An arginine juts from a helix of the target, an HTH MarR-type domain-containing protein from the Terrabacteria group, its long, positive side chain standing among small valine and alanine neighbours. A 92-residue minibinder is modelled against this surface.

Target sequence: MPDASPVLPPRSLPSTSSAPVSPDVDVDPAAVVPPAGGWPGDPALGRMVEAFRLLQVRHARLLAHESATRGLNVTDTRFLVHLGATDGHATTPKQAGDQLELSTGAMTSLLDRLERRGLVERRPNPGDRRSILVRSTPAGLAVARGVGDTWAAVFGAAIAPADRTAVASAFEAIGASLDGHHRAVTAR

Starting binder sequence: SERRENLEKLLKHLEKMLEEAEEQKEESDDDDDIEFDQELTIKILNLVEEIDDFDLDIQFVGLNNAIGHDDIDAVISIIESMIDIVRSMLAA

In silico complex, binder last:
């Protein structure tokens, strides 16, 4: 079974890790990351952590572009995408706020803003008269689908179909590890 | 140079955004919407991308998060940090 190892093929010919960074124009990509909290015996782990940091920045900048060109802030777009992926394209404000880590006030402001734009609508919750459901309108769904199409295009261009299951599994494993660490530190 | 021009433009836009944030803090409750002009937001975004500085990018991510949480004090603090970074880059 092919291993979906988090280690990508090296960008240069295989070699043992070099210690100091070369000052030459042709920088050796295997140059060692500095050891202040580094991983001297596992340079691939250091490379993964650095790639992840850069990936988060690149993702955030693209999300900001997709939001700004639509006159939305980033949180508006995150909510519309979340709502579009939810069964029935509807949720309660509490469920969405918990999932998106938004305060009650921020959720209220977001919903007011999106409703003024015609992107969501509030309606009575037939299952619980003391709560409301927020539902995506067709315009709100169009935003979610447009953003989703951009992410699909970006991921699809970067990762060949044969590798996508392995990459998805790696992302899920990292996410689970992050959640497990957070639960461990907050259980005290 | 083009990089210096971009830094100077970014500084001006951030200073304008700071003034708008401070006005919103004085005129609004803590939980009120934080809103900025769309054109100003796009100009700042494009310049942050062009400059492509990791520290600016991290602050910009935090700025967008603080706006979405209606956290005006965090918004002001982050804009001030971005201004400091840009001024430091201009002084080098």
């Amino acid at each position: 079974m092919p291993d979906a190892s988090p280690v990508l093929p090296p960008r240069s010919l295989p070699s043992t890790s070099s210690a100091p960074v070369s000052p030459d124009v042709d920088v050796d990509p295997a140059a060692v990351v500095p050891p202040a909290g580094g991983w001297p015996g596992d340079p691939a782990l250091g490379r993964m952590v650095e790639a992840f940091r850069l990936l988060q920045v690149r993702h955030a900048r693209l999300l900001a572009h997709e939001s700004a060109t639509r006159g939305l802030n980033v949180t508006d777009t995150r909510f519309l995408v979340h709502l579009g992926a939810t069964d029935g394209h509807a949720t309660t404000p509490k469920q969405a706020g918990d999932q998106l880590e938004l305060s009650t006030g921020a959720m209220t402001s977001l919903l007011d803003r999106l409703e003024r734009r015609g992107l969501v609508e509030r309606r009575p919750n037939p299952g619980d008269r003391r709560s409301i459901l927020v539902r995506s309108t067709p315009a709100g769904l169009a935003v979610a689908r447009g953003v989703g199409d951009t992410w699909a295009a970006v991921f699809g261009a970067a990762i060949a179909p044969a590798d996508r299951t392995a990459v998805a599994s790696a992302f899920e494993a990292i996410g689970a590890s992050l959640d497990g660490h957070h639960r461990a530190v907050t259980a005290r | 140079s083009e990089r210096r021009e971009n830094l100077e433009k970014l500084l001006k836009h951030l200073e304008k955004m700071l003034e708008e944030a401070e006005e919103q803090k004085e005129e609004s409750d803590d939980d009120d919407d934080i809103e900025f002009d769309q054109e100003l937001t796009i100009k700042i975004l494009n310049l942050v991308e062009e400059i492509d500085d990791f520290d600016l990018d991290i602050q910009f991510v935090g700025l967008n998060n603080a706006i979405g949480h209606d956290d005006i004090d965090a918004v002001i603090s982050i804009i001030e940090s971005m201004i400091d970074i840009v001024r430091s880059m201009l002084a080098a």

All structures and outcomes here are computed predictions, not experimental findings.

That arginine is target Arg61, and the binder meets it and the surrounding surface with helices 2 and 3 and nearby loops. Each step mutates the current lead, the best binder so far, and is judged against it.

Step 1. Binder Glu49 in helix 2 rests against target Arg61, loop residue Asp52 forms a salt bridge to the same arginine, and Phe60 in helix 3 covers target Ala64. What does E49Q+D52P+F60W do?

Result: Predicted binding is greatly reduced, and the binder has no reliable placement. Removing negative charge near the arginine may be responsible, though the rigid proline or bulky tryptophan could also contribute.

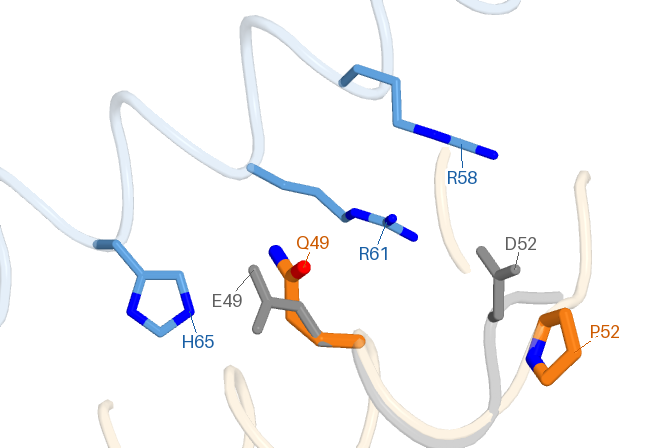
E49Q+D52P laid onto the earlier pose, with old side chains gray, new ones orange, and target Arg58, Arg61 and His65 blue. Throughout, dashed lines are the polar contacts of just the one model drawn; the description keeps to bonds found in a majority of the models.

Step 2. Binder Leu45 in helix 2 touches target Ala64 and His65, while Phe54 in helix 3 meets target Val57. How does L45M+F54R fare?

Result: It comes out far behind in the prediction, with no trustworthy pose. A positive charge plausibly suits this arginine-rich helix poorly, but the mutations are not tested separately.

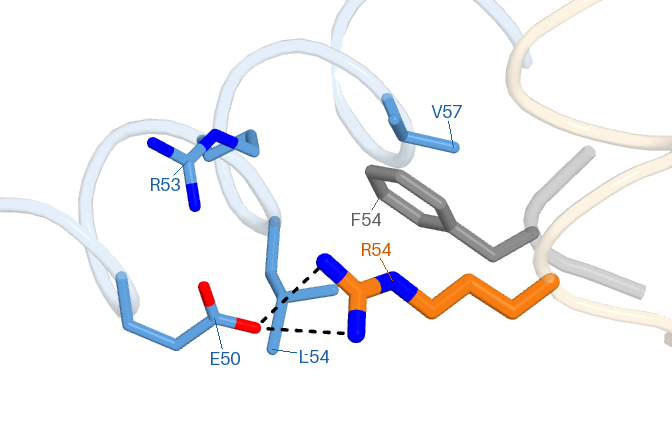
F54R with target Glu50, Arg53, Leu54 and Val57.

Step 3. Binder Asp57 in helix 3 lies against target Val57 and pairs with target Arg61. What happens when D57E lengthens it by one carbon?

Result: The mutation is predicted to destabilize the complex severely, leaving its arrangement uncertain. Since the charge is kept, side-chain reach probably matters here.

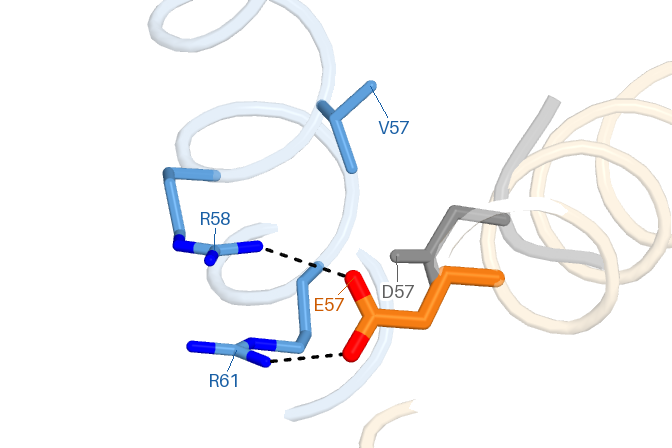
D57E with target Val57, Arg58 and Arg61.

Step 4. Binder Asp52 and Asp57 both pair with target Arg61, and binder Phe60 contacts target Ala64. What follows from D52H+D57S+F60W?

Result: Predicted binding is sharply reduced, and no dependable pose emerges. Losing the salt bridges is a likely cause, although the tryptophan again complicates the reading.

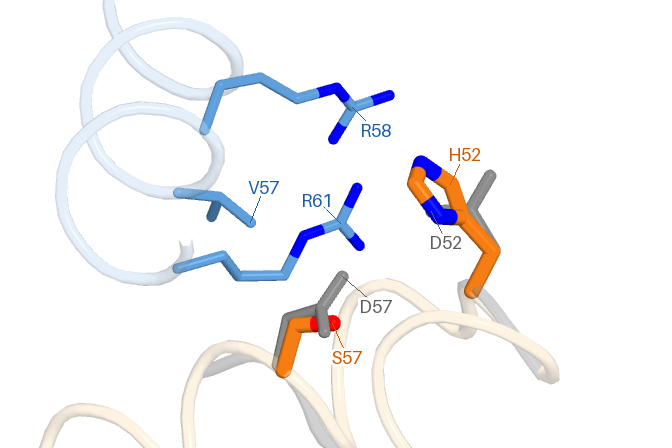
D52H+D57S laid onto the earlier pose, with target Val57, Arg58 and Arg61.

Step 5. D57N+F60L puts a neutral amide where the binder meets target Val57 and Arg61, and removes the ring over target Ala64. Where does this leave the design?

Result: Predicted binding is essentially unchanged, and the starting design remains the current lead. Binder Asn57 touches target Val57 and hydrogen-bonds to target Arg61, perhaps standing in for the salt bridge. Binder Leu60 makes no lasting contact, and binder Glu35 loses its salt bridge to target Arg116.

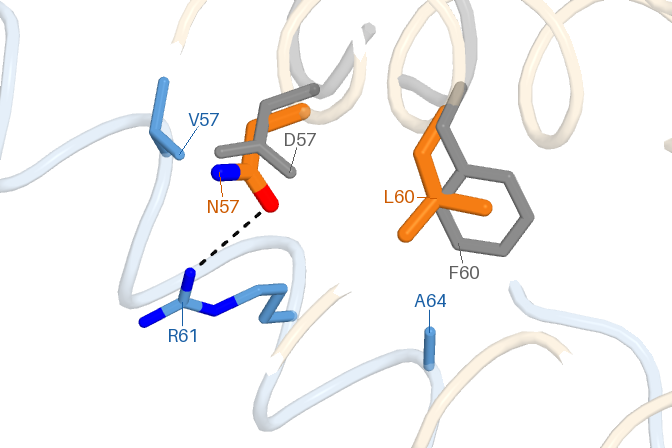
D57N+F60L with target Val57, Arg61 and Ala64.

Step 6. Binder Ile42 in helix 2 sits against target Ala68. What is the effect of making it aromatic with I42F?

Result: The mutation is predicted to diminish binding. The ring may be too bulky, but the pose is too uncertain to show this.

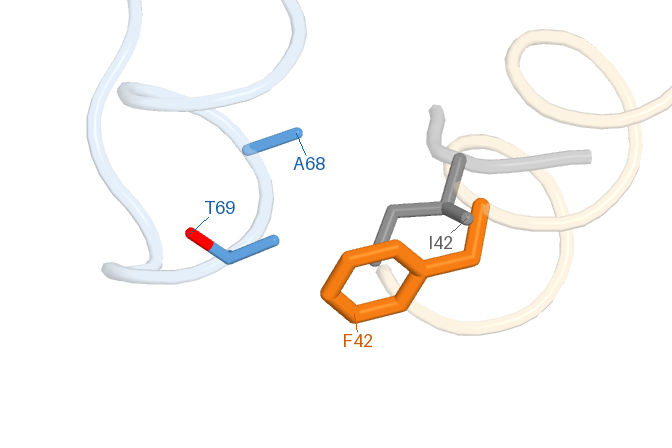
I42F with target Ala68 and Thr69.

Step 7. How does D57N behave alone, neutralizing the binder aspartate beside target Val57 and Arg61 while binder Phe60 stays?

Result: It comes out far behind in the prediction and cannot be placed reliably. The charge seems to matter when Phe60 is present. The contacts do not explain why asparagine is tolerated alongside Leu60.

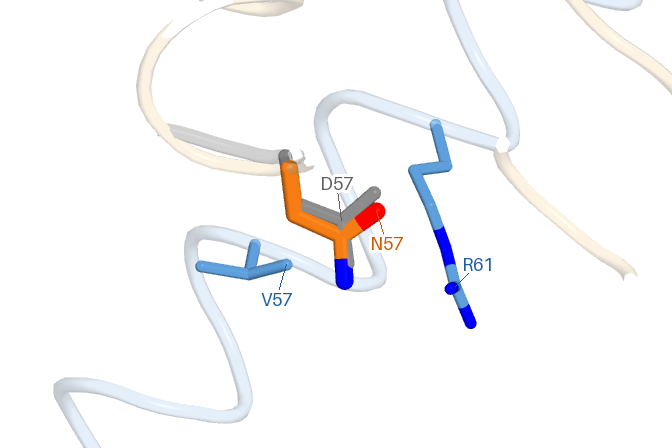
D57N with target Val57 and Arg61.

Step 8. Binder Leu45 leans on target Ala64 and His65. What comes of shortening it with L45V?

Result: Predicted binding is greatly improved, and this becomes the current lead. Val45 keeps the same partners, while binder Asp57 now nestles against target Arg61 as well as pairing with its charge. The smaller side chain may let the helices settle closer together.

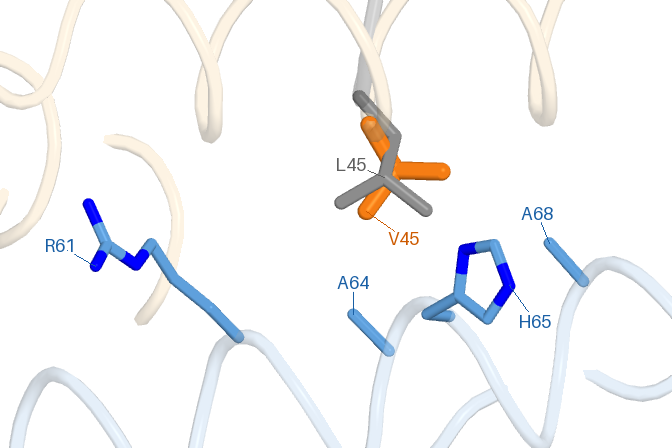
L45V with target Arg61, Ala64, His65 and Ala68.

Step 9. Binder loop residue Glu35 pairs with target Arg116, Thr41 in helix 2 touches target Ala68, and Asn64 in helix 3 meets target Val74. What does E35L+T41V+N64G bring?

Result: The set is predicted to diminish binding greatly. Binder Leu35 has no steady partner, and binder Val41 and Gly64 only graze target Ala68 and Thr75, respectively. Binder Val45 leaves target Ala64, although binder Val61 gains target Ala60. The lost salt bridge and a helix-loosening glycine are both plausible causes.

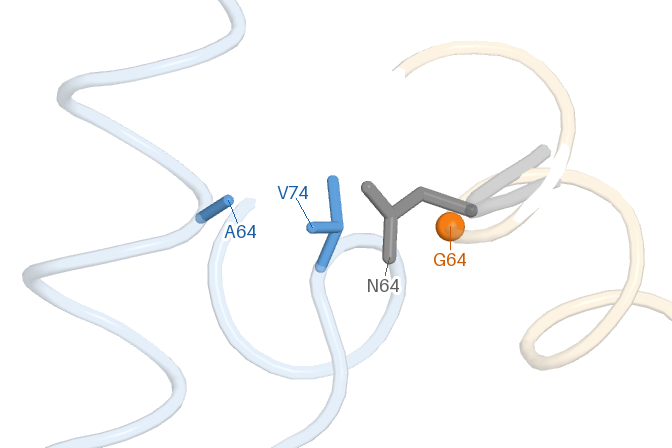
N64G with target Ala64 and Val74.

Step 10. Binder Asn65 in helix 3 has no persistent target contact. Does extending it with N65Q matter?

Result: Predicted binding is about the same, and the mutation is not kept. Gln65 merely brushes target Val21, which suggests a peripheral position.

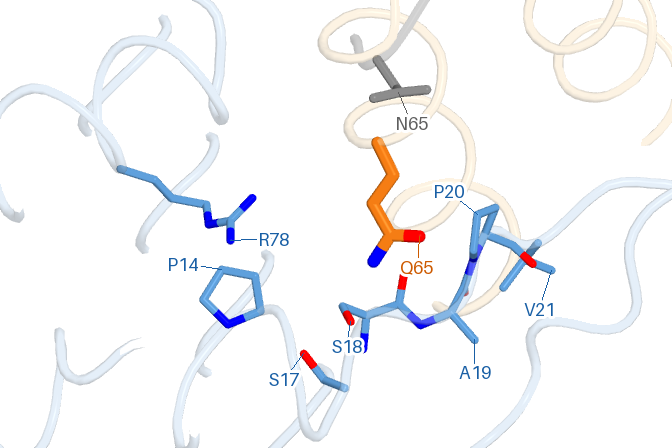
N65Q with target residues including Pro20, Val21 and Arg78.

Step 11. In the current lead, binder Glu49 only skims target Arg61 and His65, while binder Phe54 lies on target Arg53, Leu54 and Val57. How does E49A+F54Y compare?

Result: The pair is predicted to boost binding and is carried forward. Binder Ala49 sits against target Arg61, and binder Tyr54 keeps target Arg53 and Val57 but not Leu54. Alanine favors helices and may give the arginine room, while tyrosine preserves an aromatic face. Either could account for the gain.

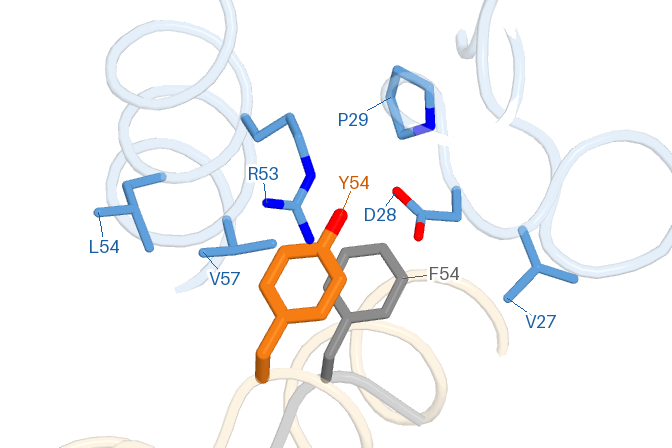
F54Y with target residues including Asp28, Arg53, Leu54 and Val57.

Step 12. Binder Ile42 now contacts target Ala68 and Thr69. What does I42F do in this setting?

Result: Predicted binding is again reduced. The ring adds a contact with target His65, but binder Gln38 loses its hydrogen bond to target Thr69, binder Ala49 leaves target Arg61, and binder Asp52 loses a salt bridge to target Arg58. Extra bulk appears to disturb the fit along the helix.

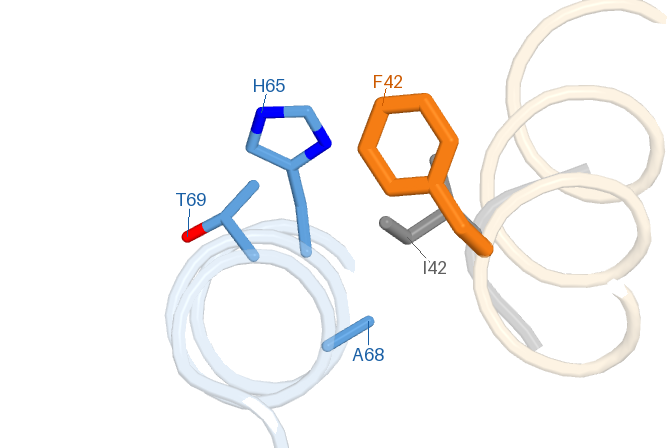
I42F with target His65, Ala68 and Thr69.

Step 13. Binder Asp57 rests on target Val57 and Arg61, forming a salt bridge with the latter. How does the current lead respond to D57E?

Result: The variant comes out behind in the prediction. Glu57 retains the salt bridge but no longer lies against the arginine. Binder Tyr54 also loses target Arg53, and binder Phe60 loses target Ala64, as if the longer acid nudges helix 3 away.

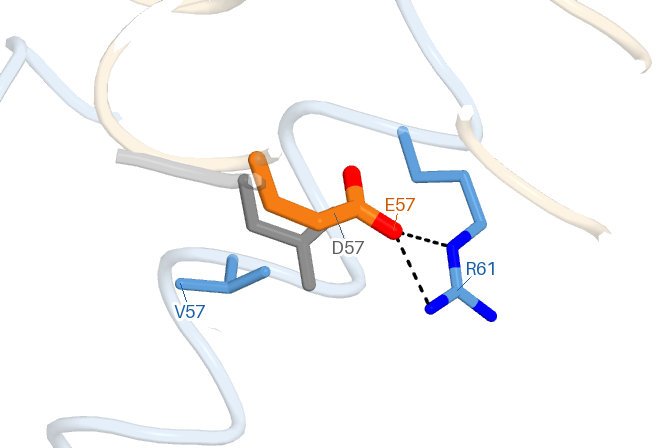
D57E with target Val57 and Arg61.

Step 14. Binder Gln38 in helix 2 hydrogen-bonds to the backbone of target Ala68 and Thr69 and touches target Gly71. What happens with Q38H?

Result: It is predicted to destabilize the complex. His38 keeps the bond to target Ala68 but only rests against Thr69, and binder Ala49 parts from target Arg61. In this background, the ring may match the backbone less well than flexible glutamine does.

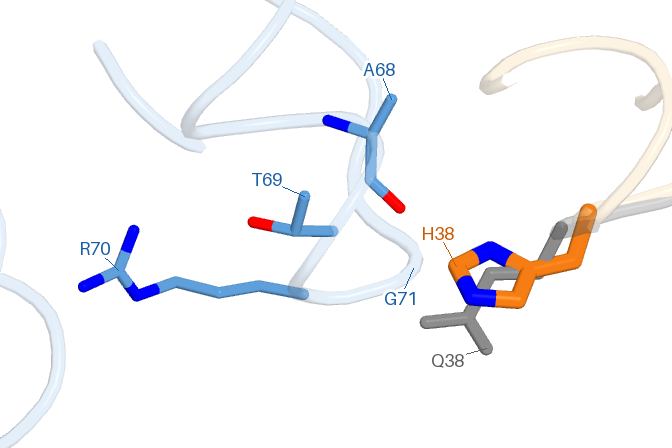
Q38H with target Ala68, Thr69, Arg70 and Gly71.

Step 15. Binder Ile42 covers target Ala68 and Thr69, and binder Asp57 engages target Val57 and Arg61. What if both become small and polar through I42S+D57S?

Result: Predicted binding is heavily reduced, with no convincing pose. Giving up hydrophobic surface and a salt bridge together probably removes too much of the interface.

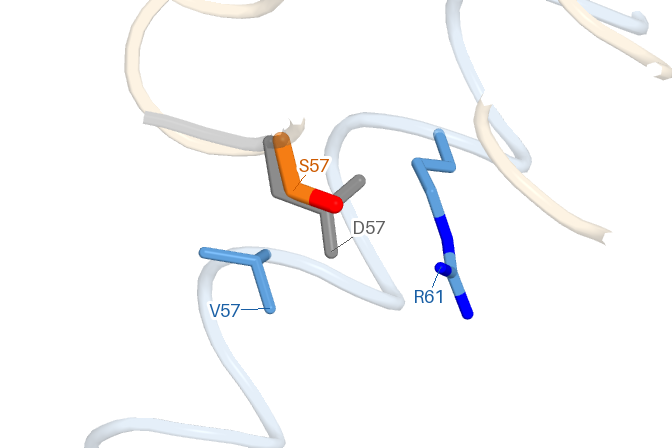
D57S laid onto the earlier pose, with target Val57 and Arg61.

Step 16. Binder Gln38 bonds to the backbone of target Ala68 and Thr69, and Val48 in helix 2 grazes target Arg61. Binder His69 in helix 3 hydrogen-bonds to the backbone of target Glu101 and touches target Leu102. What does Q38H+V48L+H69N yield?

Result: The combination is predicted to stabilize the complex and becomes the current lead. Binder His38 lies against target Ala68, Gly71 and Leu72, bonding to the Gly71 backbone. Binder Asn69 keeps target Leu102 and bonds to the backbone of target Ser103. Binder Leu48 still only grazes target Arg61, which binder Val45 now contacts. Because Q38H alone falls behind, its companions may help the histidine seat differently, or may supply the gain themselves.

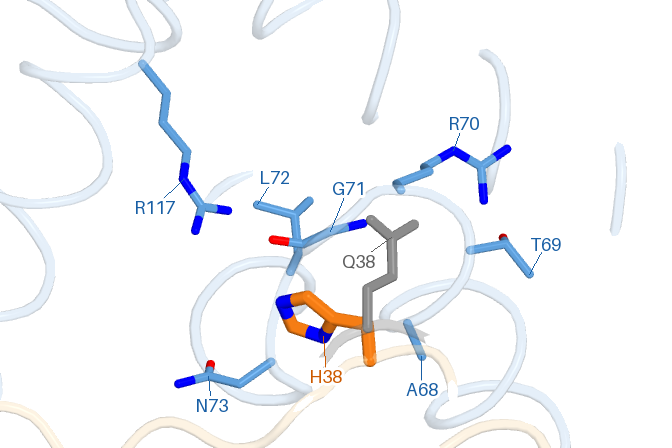
Q38H with target residues including Ala68, Thr69, Gly71 and Leu72.

Step 17. Binder Thr41 touches target Ala68, binder Ala49 meets target Arg61, and binder Asp52 pairs with target Arg58 and Arg61. How does T41L+A49W+D52T turn out?

Result: It is predicted to diminish binding sharply. Binder Trp49 still contacts target Arg61, but Thr52 scarcely reaches it. Binder Leu41 only skims target Ala68, and binder His38 loses target Ala68 and Leu72. The missing salt bridges are a likely cause, possibly compounded by added bulk on helix 2.

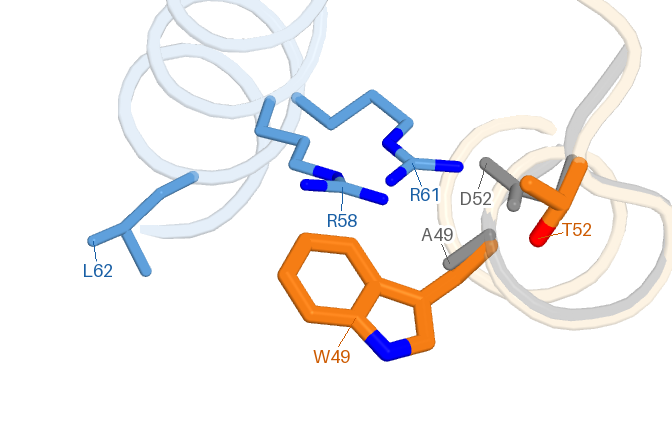
A49W+D52T with target Arg58, Arg61 and Leu62.

Step 18. Binder Val45 sits against target Arg61 and His65, and loop residue Asp70 hydrogen-bonds to target Ser109. What is the effect of V45I+D70Y?

Result: The pair comes out far behind in the prediction. Binder Ile45 contacts target Ala64 and His65, while binder Tyr70 lies on target Ala106 and Ser109 and hydrogen-bonds to target Arg113. However, binder His38 loses target Ala68, and binder Asn69 loses target Leu102. The larger side chains may displace their neighbours, and removing an acid near an arginine may add to the cost.

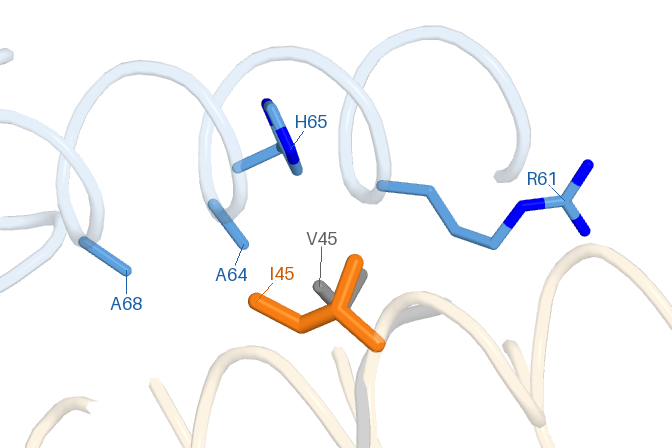
V45I with target Arg61, Ala64, His65 and Ala68.

The best design overall comes from step 16. It carries Q38H+L45V+V48L+E49A+F54Y+H69N, has a confidently modelled interface, and comes out far ahead of the start in the prediction.

Final binder sequence: SERRENLEKLLKHLEKMLEEAEEQKEESDDDDDIEFDHELTIKIVNLLAEIDDYDLDIQFVGLNNAIGNDDIDAVISIIESMIDIVRSMLAA

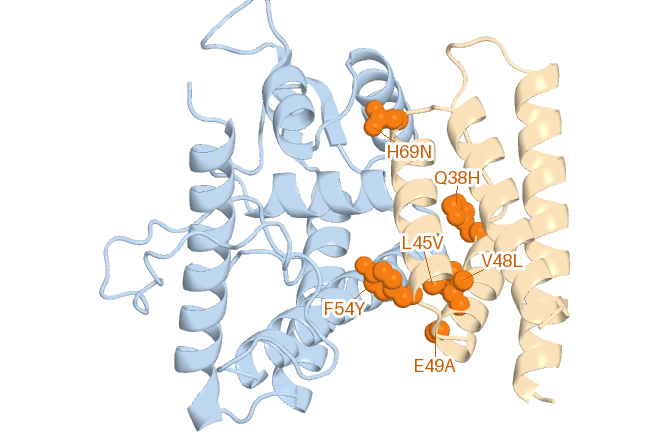
The whole final complex, with the target pale blue, the binder pale orange, and side chains that differ from the start as orange spheres.

The predictions favor a binder that surrounds target Arg61 with short acids and compact nonpolar side chains. Binder Asp52 pairs with target Arg58 and Arg61, though it is only ever mutated alongside other positions. Binder position 57 prefers aspartate to glutamate, with asparagine tolerated only alongside F60L. Along helix 2, valine at binder position 45 gives the clearest single gain, and isoleucine suits position 42.

With less certainty about each one's share, the predictions favor small Ala49 together with aromatic Tyr54 in the binder, and His38 and Asn69, which hydrogen-bond to the backbone of target loops, together with Leu48. Binder Asp33 offers another acid to target Arg113 and Arg116, though its role is untested, and binder Asp70 bonds to target Ser109. The changes to avoid are stripping acids from around the target's arginines and enlarging binder positions 42, 57 and probably 45, where extra size appears to cost contacts elsewhere.